Engineer: The binder covers a patch of exposed aromatic and aliphatic side chains, flanked by charged ones, on UPF0146 protein MMP0557 from Methanococcales.

The target sequence is MDTVFKYIDENYQNLKNNGLKIAELGIGFYFNNAKKLKDSGFDVIVIDINKNAVLDAKDNGLNAFYDDLFEPNFEIYKNVGLIYSFRPPRDLQPFILKIAKKLNCDLIIKALSGEEPIEELKLVNYQGKPIYVWKRD

The starting 68-residue minibinder is SWKDLFDKFLEIIKKAGLTKKQREIAIIGAYEFMYYLYKYGLNPNLPEEVEVAVESFKNYVRFVKKHN

Structure prediction before any mutation:
């Protein structure tokens, strides 16, 4: 259940040294990944189009922003060095990847079980669990 | 199953100490969550996927109570 947190914690400690942020795209009402990353010392922002989800994320101590991933406001992504999304709708994945390409940062997606993500993402088997990664150039 | 997941949502609402108005909002929210989860392909027989859905709905119900 914490596969995304553990993978980031193992592989992205350099973000702390470089003053770079992690952004969770489409946080909804599930705050556990963002909270674990924040508690581990990462600078985390979270993003959703649902204004109630954004308000509830703020109530939970998260640095949360309202935005539409189909028409992103790149000002909110200033100093972001990694983006991830937890169980996003498949039709959002190309737009999330477009954001990662614009930012020139890595992308991590944890998909629903049995869901095949878009072809540009590479499967990483992390401790027996699949995650999907796009590495920046 | 989908029925077991919906029953879990209803139990969360029942135990939350909601006013009548808040309960009505939360029940509508339960149907909206179920529709969304079904549309985007959650597997209601996988405990890890169900656990995330239940935690998300718990957070939503607390939000309803706080803001209504």
């Amino acid at each position: 259940m914490d596969t995304v947190f553990k993978y980031i914690d193992e592989n992205y400690q350099n973000l702390k040294n470089n003053g770079l942020k992690i952004a969770e795209l489409g946080i909804g009402f599930y705050f556990n990944n963002a909270k674990k990353l924040k508690d581990s010392g990462f600078d985390v922002i979270v993003i959703d189009i649902n204004k109630n989800a954004v308000l509830d994320a703020k109530d939970n101590g998260l640095n949360a922003f309202y935005d539409d991933l189909f028409e992103p406001n790149f000002e909110i992504y200033k100093n972001v060095g990694l983006i991830y999304s937890f169980r996003p709708p498949r039709d959002l994945q190309p737009f999330i990847l477009k954001i990662a390409k614009k930012l020139n940062c890595d992308l991590i997606i944890k998909a629903l079980s049995g869901e095949e993500p878009i072809e540009e993402l590479k499967l990483v088997n992390y401790q027996g669990k699949p995650i999907y990664v796009w590495k920046r150039d | 199953s989908w029925k077991d997941l919906f029953d879990k949502f209803l139990e969360i609402i029942k135990k939350a100490g909601l006013t009548k108005k808040q309960r009505e909002i939360a029940i509508i929210g339960a149907y909206e969550f179920m529709y969304y989860l079904y549309k985007y392909g959650l597997n209601p027989n996988l405990p890890e996927e169900v656990e995330v859905a239940v935690e998300s709905f718990k957070n939503y119900v607390r939000f309803v109570k706080k803001h209504n």

How do they meet?

Analyst: Mostly through the binder's third helix, which runs from the target's basic Arg87 and Lys129, across Phe29 and Tyr30, to its acidic Asp56 and Asp59. All structures and binding effects here are computed predictions, not laboratory measurements. Each variant mutates the incumbent, the best binder so far.

Engineer: Glu49 touches target Arg87 and hydrogen-bonds to the Ser113 backbone, while Ser56 touches target Phe29. Does glutamate 49 to tyrosine, with serine 56 to glycine, weaken or strengthen binding?

Analyst: It greatly weakens predicted binding. No reliable pose emerges, so contacts cannot explain it. Glycine may destabilize the helix, but either mutation could contribute.

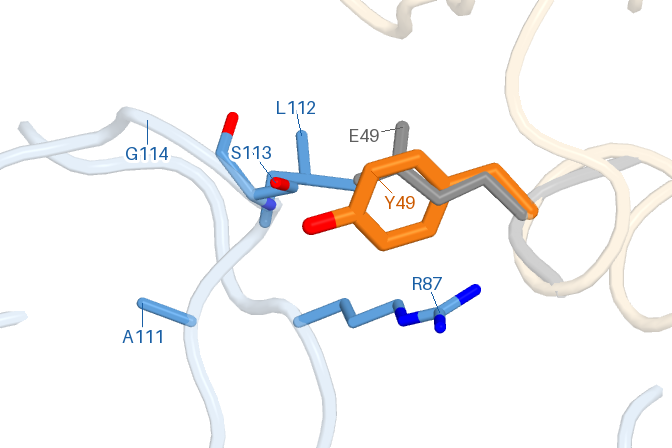
Glutamate 49 to tyrosine overlaid on the earlier pose, with the old side chain gray, the new orange, and target residues including Arg87, Leu112 and Ser113 blue. The close-ups each come from a single predicted structure, whose polar contacts are dashed; the text follows the consensus of the predictions, so the two can differ.

Engineer: Does glutamate 49 to glycine, at that same site, compromise binding relative to the incumbent?

Analyst: Yes, predicted binding suffers. Gly49 hardly reaches target Arg87, and binder Val52 loses its contact there. Binder Glu48 picks up target Met1 and Arg87, apparently too little compensation.

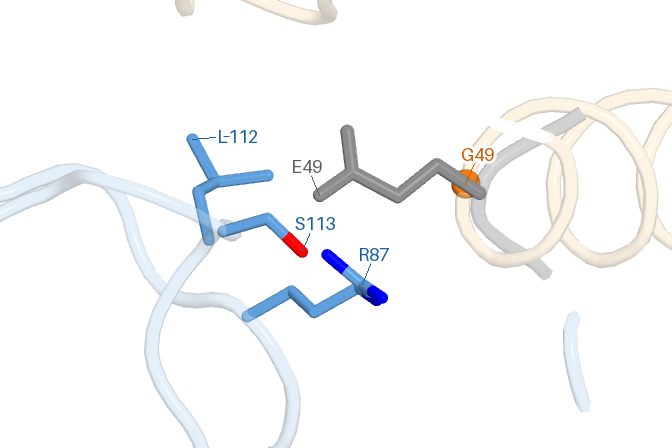
Glutamate 49 to glycine, beside target Arg87, Leu112 and Ser113.

Engineer: Arg62 has no persistent target contact. Is arginine 62 to lysine enhancing, neutral or detrimental for affinity?

Analyst: Enhancing, in the prediction, so Lys62 joins the incumbent. It keeps the positive charge and also lacks a lasting target contact, leaving the gain unexplained.

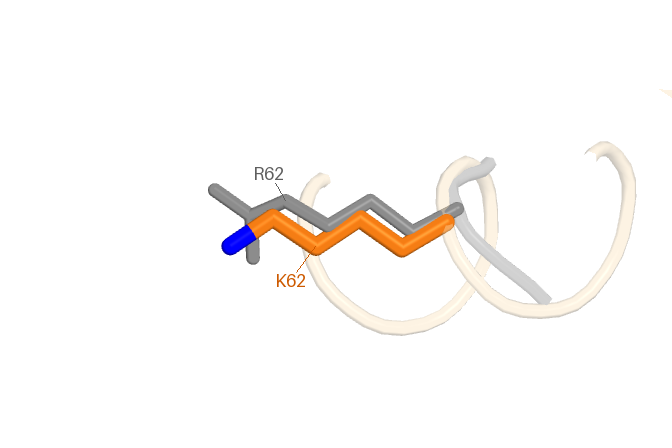
Arginine 62 to lysine, with no target residue close enough to show.

Engineer: Loop residue Gly41 grazes target Leu112, and Glu48 forms a salt bridge with target Lys129. Do glycine 41 to serine and glutamate 48 to arginine weaken or strengthen binding?

Analyst: They weaken modelled binding. Ser41 still only grazes Leu112. Arg48 rests on target Met1 but brings positive charge near Lys129, probably replacing attraction with repulsion, though its effect is not isolated.

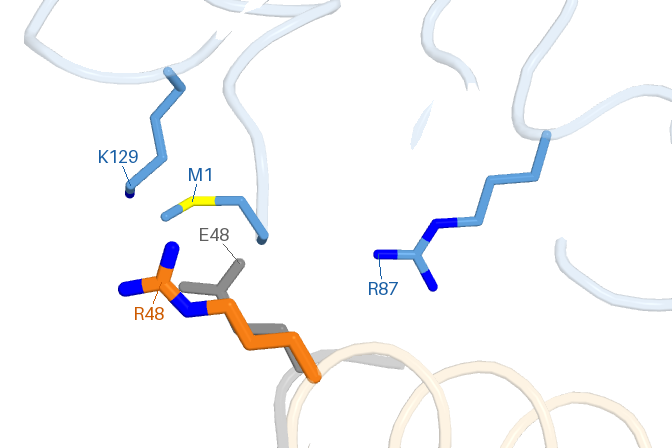
Glutamate 48 to arginine, near target Met1, Arg87 and Lys129.

Engineer: Glu55 lies against target Tyr30. Asn59 touches target Phe29 and Phe31 and hydrogen-bonds to the Phe29 backbone. Do glutamate 55 to threonine and asparagine 59 to histidine compromise binding?

Analyst: Yes, the predicted loss is large. Those contacts all persist, so they do not explain it. Threonine's poor fit to helices or histidine's bulk might contribute.

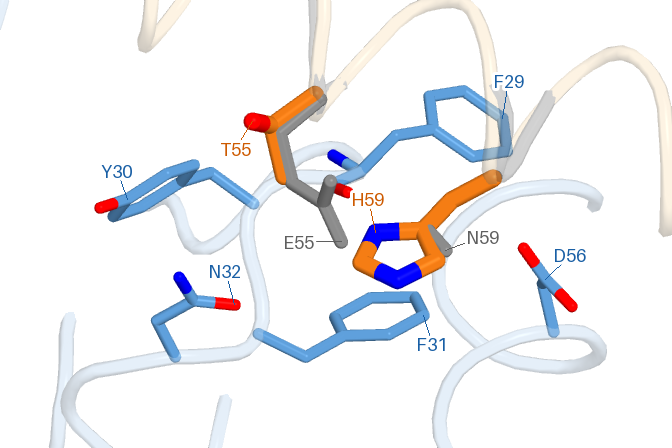
Glutamate 55 to threonine and asparagine 59 to histidine, by target Phe29, Tyr30 and Phe31.

Engineer: Phe63 sits against target Asn52, Leu55 and Asp56. His67 touches target Leu55 and hydrogen-bonds to Asp59. How would you classify phenylalanine 63 to tyrosine with histidine 67 to asparagine?

Analyst: Strongly detrimental to computed affinity. Tyr63 keeps the packing and adds a hydrogen bond to Asn52, but Asn67 only brushes Asp59. The shorter side chain may loosen this end of the helix, or the new hydroxyl may be costly to bury.

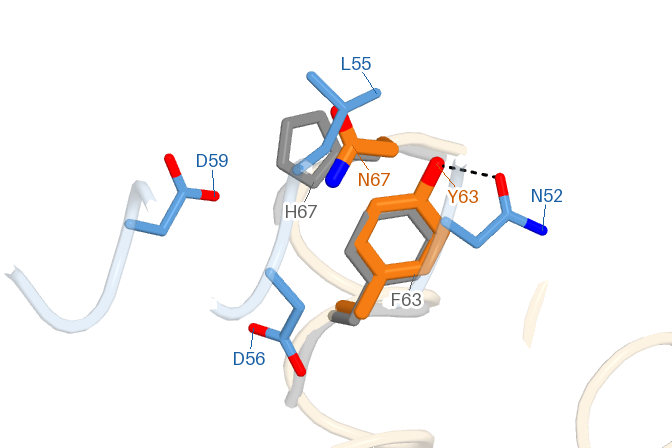
Phenylalanine 63 to tyrosine and histidine 67 to asparagine, facing target Asn52, Leu55, Asp56 and Asp59.

Engineer: Take glutamate 48 to leucine, at the bridge to target Lys129, with glutamate 55 to glutamine, against target Tyr30. Is binding weaker or stronger?

Analyst: It is predicted to be far weaker. Leu48 trades the bridge for contact with target Met1, while Gln55 stays on Tyr30. Binder Glu49 and Val52 lose target Arg87, and binder Asn59 loses its packing against target Phe29, suggesting that the helix sits less snugly.

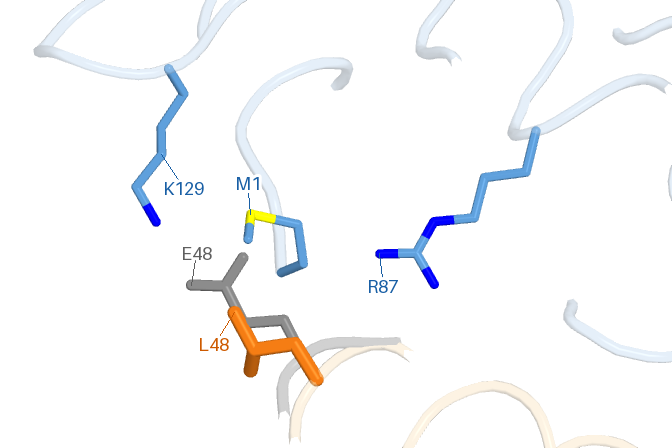
Glutamate 48 to leucine, near target Met1, Arg87 and Lys129.

Engineer: Glutamate 48 to lysine changes that bridging residue again, and phenylalanine 63 to leucine replaces the ring on target Asn52, Leu55 and Asp56. Does the pair compromise binding?

Analyst: Yes, severely, by prediction. The binder has no dependable placement, so repulsion from target Lys129 is only a possible cause.

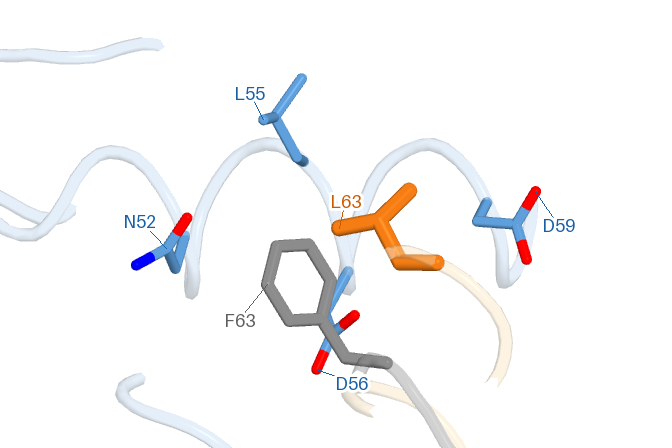
Phenylalanine 63 to leucine, with target Asn52, Leu55, Asp56 and Asp59.

Engineer: Tyr60 leans on target Phe29. How would you classify tyrosine 60 to asparagine, together with phenylalanine 63 to tyrosine over target Leu55 and its neighbours?

Analyst: Highly detrimental to expected affinity. Again the pose is uncertain. Losing aromatic cover for Phe29 could matter, but so could Tyr63, which also appears in an earlier poor variant.

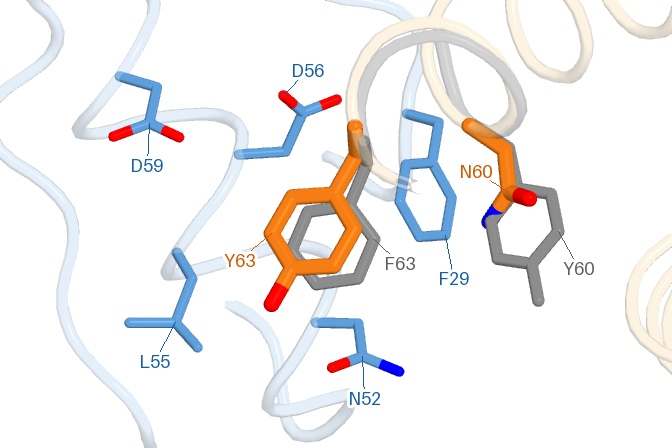
Tyrosine 60 to asparagine and phenylalanine 63 to tyrosine, with target Phe29, Asn52, Leu55 and Asp56.

Engineer: Does asparagine 59 to tryptophan, at the hydrogen bond to the target's Phe29 backbone, weaken or strengthen binding?

Analyst: It sharply weakens predicted binding. Trp59 touches target Phe29, Phe31, Lys35 and Asn60 and hydrogen-bonds to Asn32, but the backbone bond is gone. Since the histidine variant keeps that bond and also fares badly, compact size may matter too.

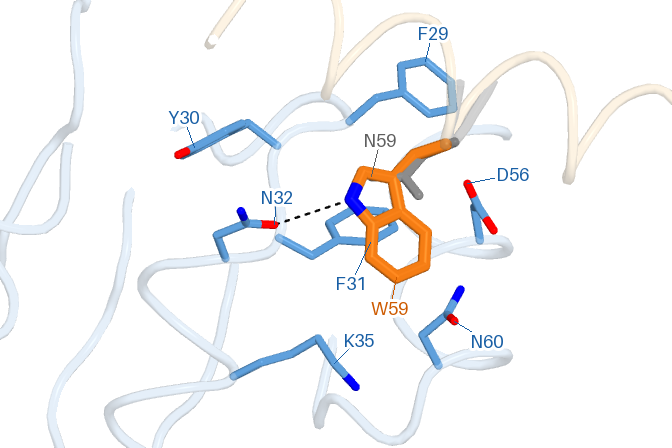
Asparagine 59 to tryptophan, among target Phe29, Phe31, Asn32, Lys35 and Asn60.

Engineer: Loop residue Leu42 skims target Leu112. Does leucine 42 to isoleucine, with glutamate 48 to leucine opposite target Lys129, compromise binding?

Analyst: Yes, modelled binding drops. Ile42 still skims Leu112, and Leu48 scarcely reaches target Met1 and Arg87. Every variant removing Glu48 loses ground, which suggests its charge matters, although none changes it alone.

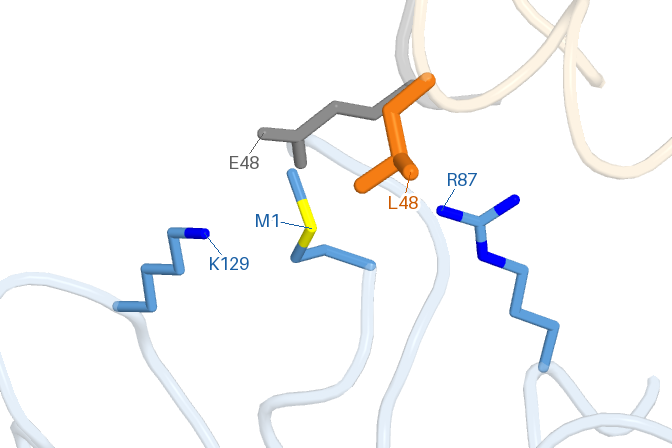
Glutamate 48 to leucine, beside target Met1, Arg87 and Lys129.

Engineer: Tyr40, in the second helix, rests on target Pro89. Is tyrosine 40 to phenylalanine enhancing, neutral or detrimental?

Analyst: About neutral for predicted affinity, so the incumbent keeps tyrosine. Phe40 also rests on Pro89, implying that the ring suffices without its hydroxyl.

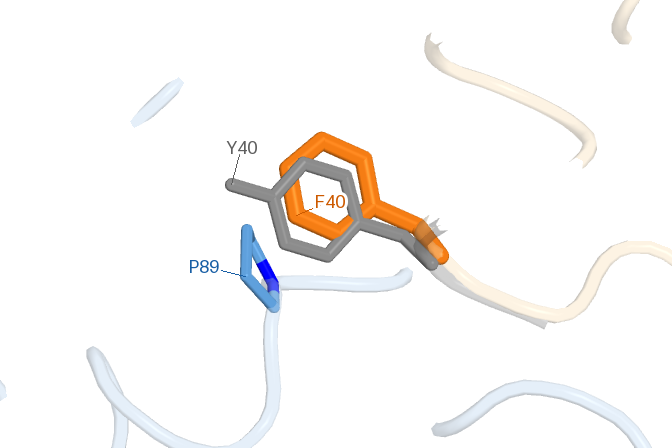
Tyrosine 40 to phenylalanine, beside target Pro89.

Engineer: Lys20, also in the second helix, has no regular target partner, while Phe63 covers target Asn52, Leu55 and Asp56. Do lysine 20 to glutamate and phenylalanine 63 to serine weaken or strengthen binding?

Analyst: They strengthen predicted binding, and both carry forward. Glu20 finds no target partner, while Ser63 touches target Phe29 and hydrogen-bonds to Asp56. Binder Gly41 gains a backbone hydrogen bond with target Gly114, Leu42 settles on target Leu112, and Lys66 bridges to target Asp56. Binder Ser56 loses Phe29, and His67 its bond to target Asp59. The binder seems to reseat itself, but neither mutation can take sole credit.

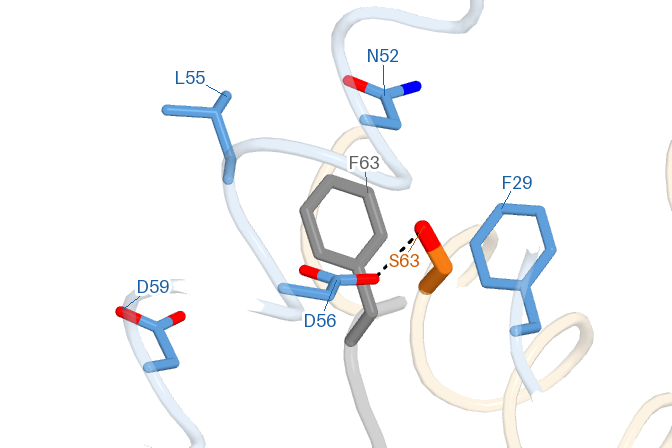
Phenylalanine 63 to serine, with target Phe29, Asn52, Leu55 and Asp56.

Engineer: From those new contacts, Leu42 on target Leu112 and Ser63 on target Phe29 and Asp56, do leucine 42 to tryptophan and serine 63 to phenylalanine compromise binding?

Analyst: No, they are a predicted improvement, giving a new incumbent. Trp42 spans target Arg87 and Leu112, and Phe63 regains its old packing. Binder Phe33 reaches target Phe29, and Glu48 and Glu49 form salt bridges with Arg87. Binder Gly41 loses its backbone bond, Val52 its Arg87 contact, and Lys66 its Asp56 bridge. The broad indole may help hold Arg87 near the glutamates, though its contribution is not isolated.

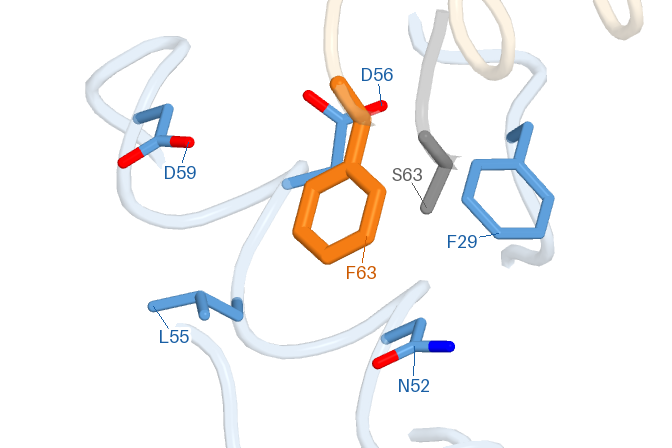
Serine 63 to phenylalanine, with target Phe29, Asn52, Leu55 and Asp56.

Engineer: Glu49 now bridges to target Arg87, touches Leu112 and hydrogen-bonds to Ser113. How would you classify glutamate 49 to tyrosine alone?

Analyst: Detrimental to computed affinity. Tyr49 keeps those partners but cannot form the salt bridge. Binder Glu48 also loses target Lys129, and His67 loses target Leu55. Together with the glycine result, this points to a preference for negative charge.

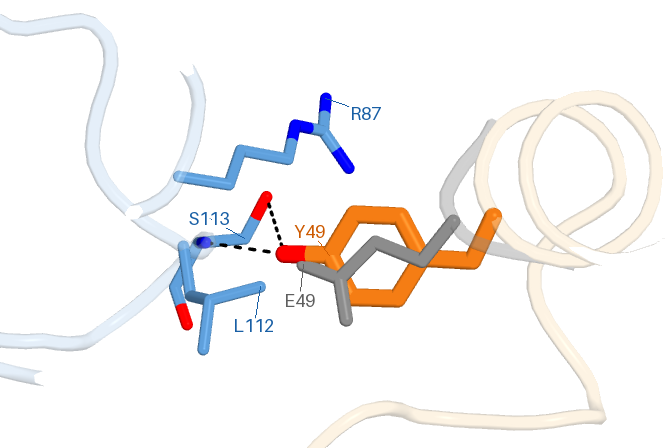
Glutamate 49 to tyrosine, beside target Arg87, Leu112 and Ser113.

Engineer: Arg23, in the second helix, makes no sustained target contact. Does arginine 23 to tyrosine weaken or strengthen binding?

Analyst: Neither; predicted binding is roughly steady, and Arg23 stays. Tyrosine does not engage the target either, which is probably why.

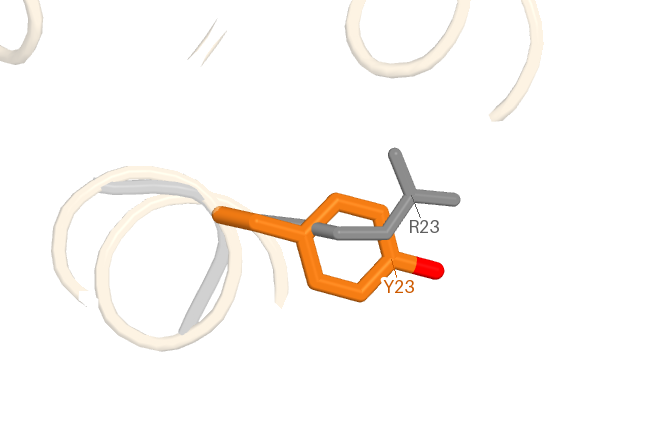
Arginine 23 to tyrosine, with no target residue near enough to draw.

Engineer: Lys66 lies against target Asp59 in a salt bridge. Does lysine 66 to leucine compromise binding?

Analyst: No, it about matches the incumbent in the prediction, and lysine remains. Leu66 still touches Asp59, so the bridge may add little, as is common near water.

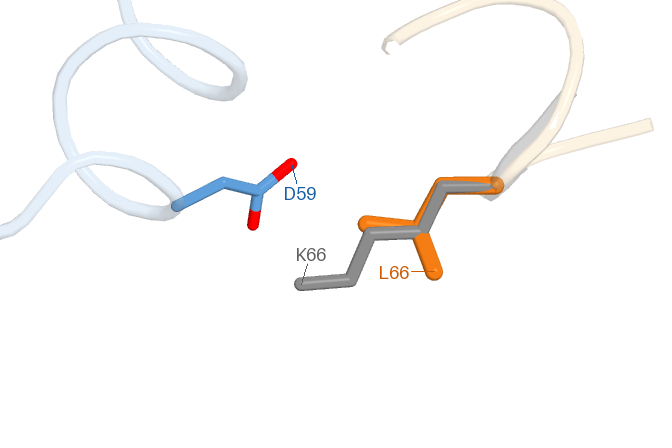
Lysine 66 to leucine, beside target Asp59.

Engineer: With Phe63 back on target Asn52, Leu55 and Asp56, is phenylalanine 63 to isoleucine enhancing, neutral or detrimental?

Analyst: Strongly detrimental to predicted affinity. Ile63 keeps Leu55 and Asp56 but loses Asn52. Serine also lacks that contact yet appears in an improved variant, so a likelier cause is isoleucine's branched shape, offering neither a flat ring nor a side-chain hydrogen bond.

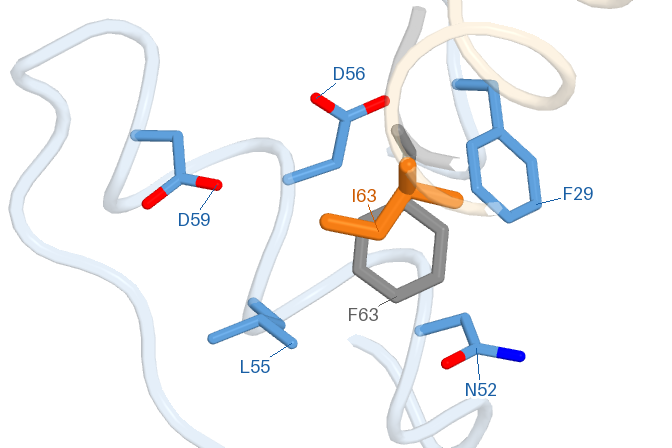
Phenylalanine 63 to isoleucine, with target Phe29, Asn52, Leu55 and Asp56.

Engineer: Which design is best overall?

Analyst: The one carrying lysine 20 to glutamate, leucine 42 to tryptophan and arginine 62 to lysine. It is predicted to bind far better than the start, with a confidently modelled interface.

Its sequence is SWKDLFDKFLEIIKKAGLTEKQREIAIIGAYEFMYYLYKYGWNPNLPEEVEVAVESFKNYVKFVKKHN

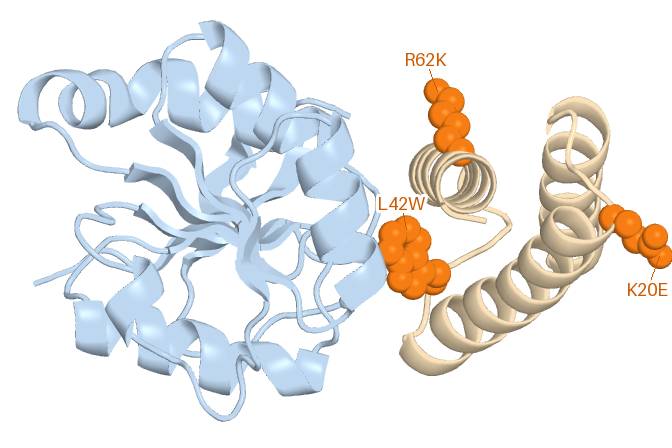
The final complex, with the target pale blue, the binder pale orange, and side chains that differ from the start as orange spheres.

Engineer: What does this target want from a binder?

Analyst: The predictions favor glutamates at binder positions 48 and 49, facing target Lys129, Arg87 and Ser113, with tryptophan at 42 over target Arg87 and Leu112. In the middle, they favor compact Asn59 bonded to the target's Phe29 backbone. The best design also sets Phe33 and Tyr60 against that ring and Val52 against target Tyr30 and Phe86, though none is tested alone. Either tyrosine or phenylalanine at 40 suits target Pro89. Phenylalanine at 63 suits the surface around target Leu55, with serine workable in one combination. Glu20 and Lys62 are retained without an explanation from contacts, while positions 23 and 66 tolerate the changes tried.

The predictions argue against removing the negative charge at 48 or 49, adding bulk at 59, or placing isoleucine at 63. Leucine or tyrosine at 63 and the mutations at 55, 56, 60 and 67 also look risky, although that evidence comes only from paired changes.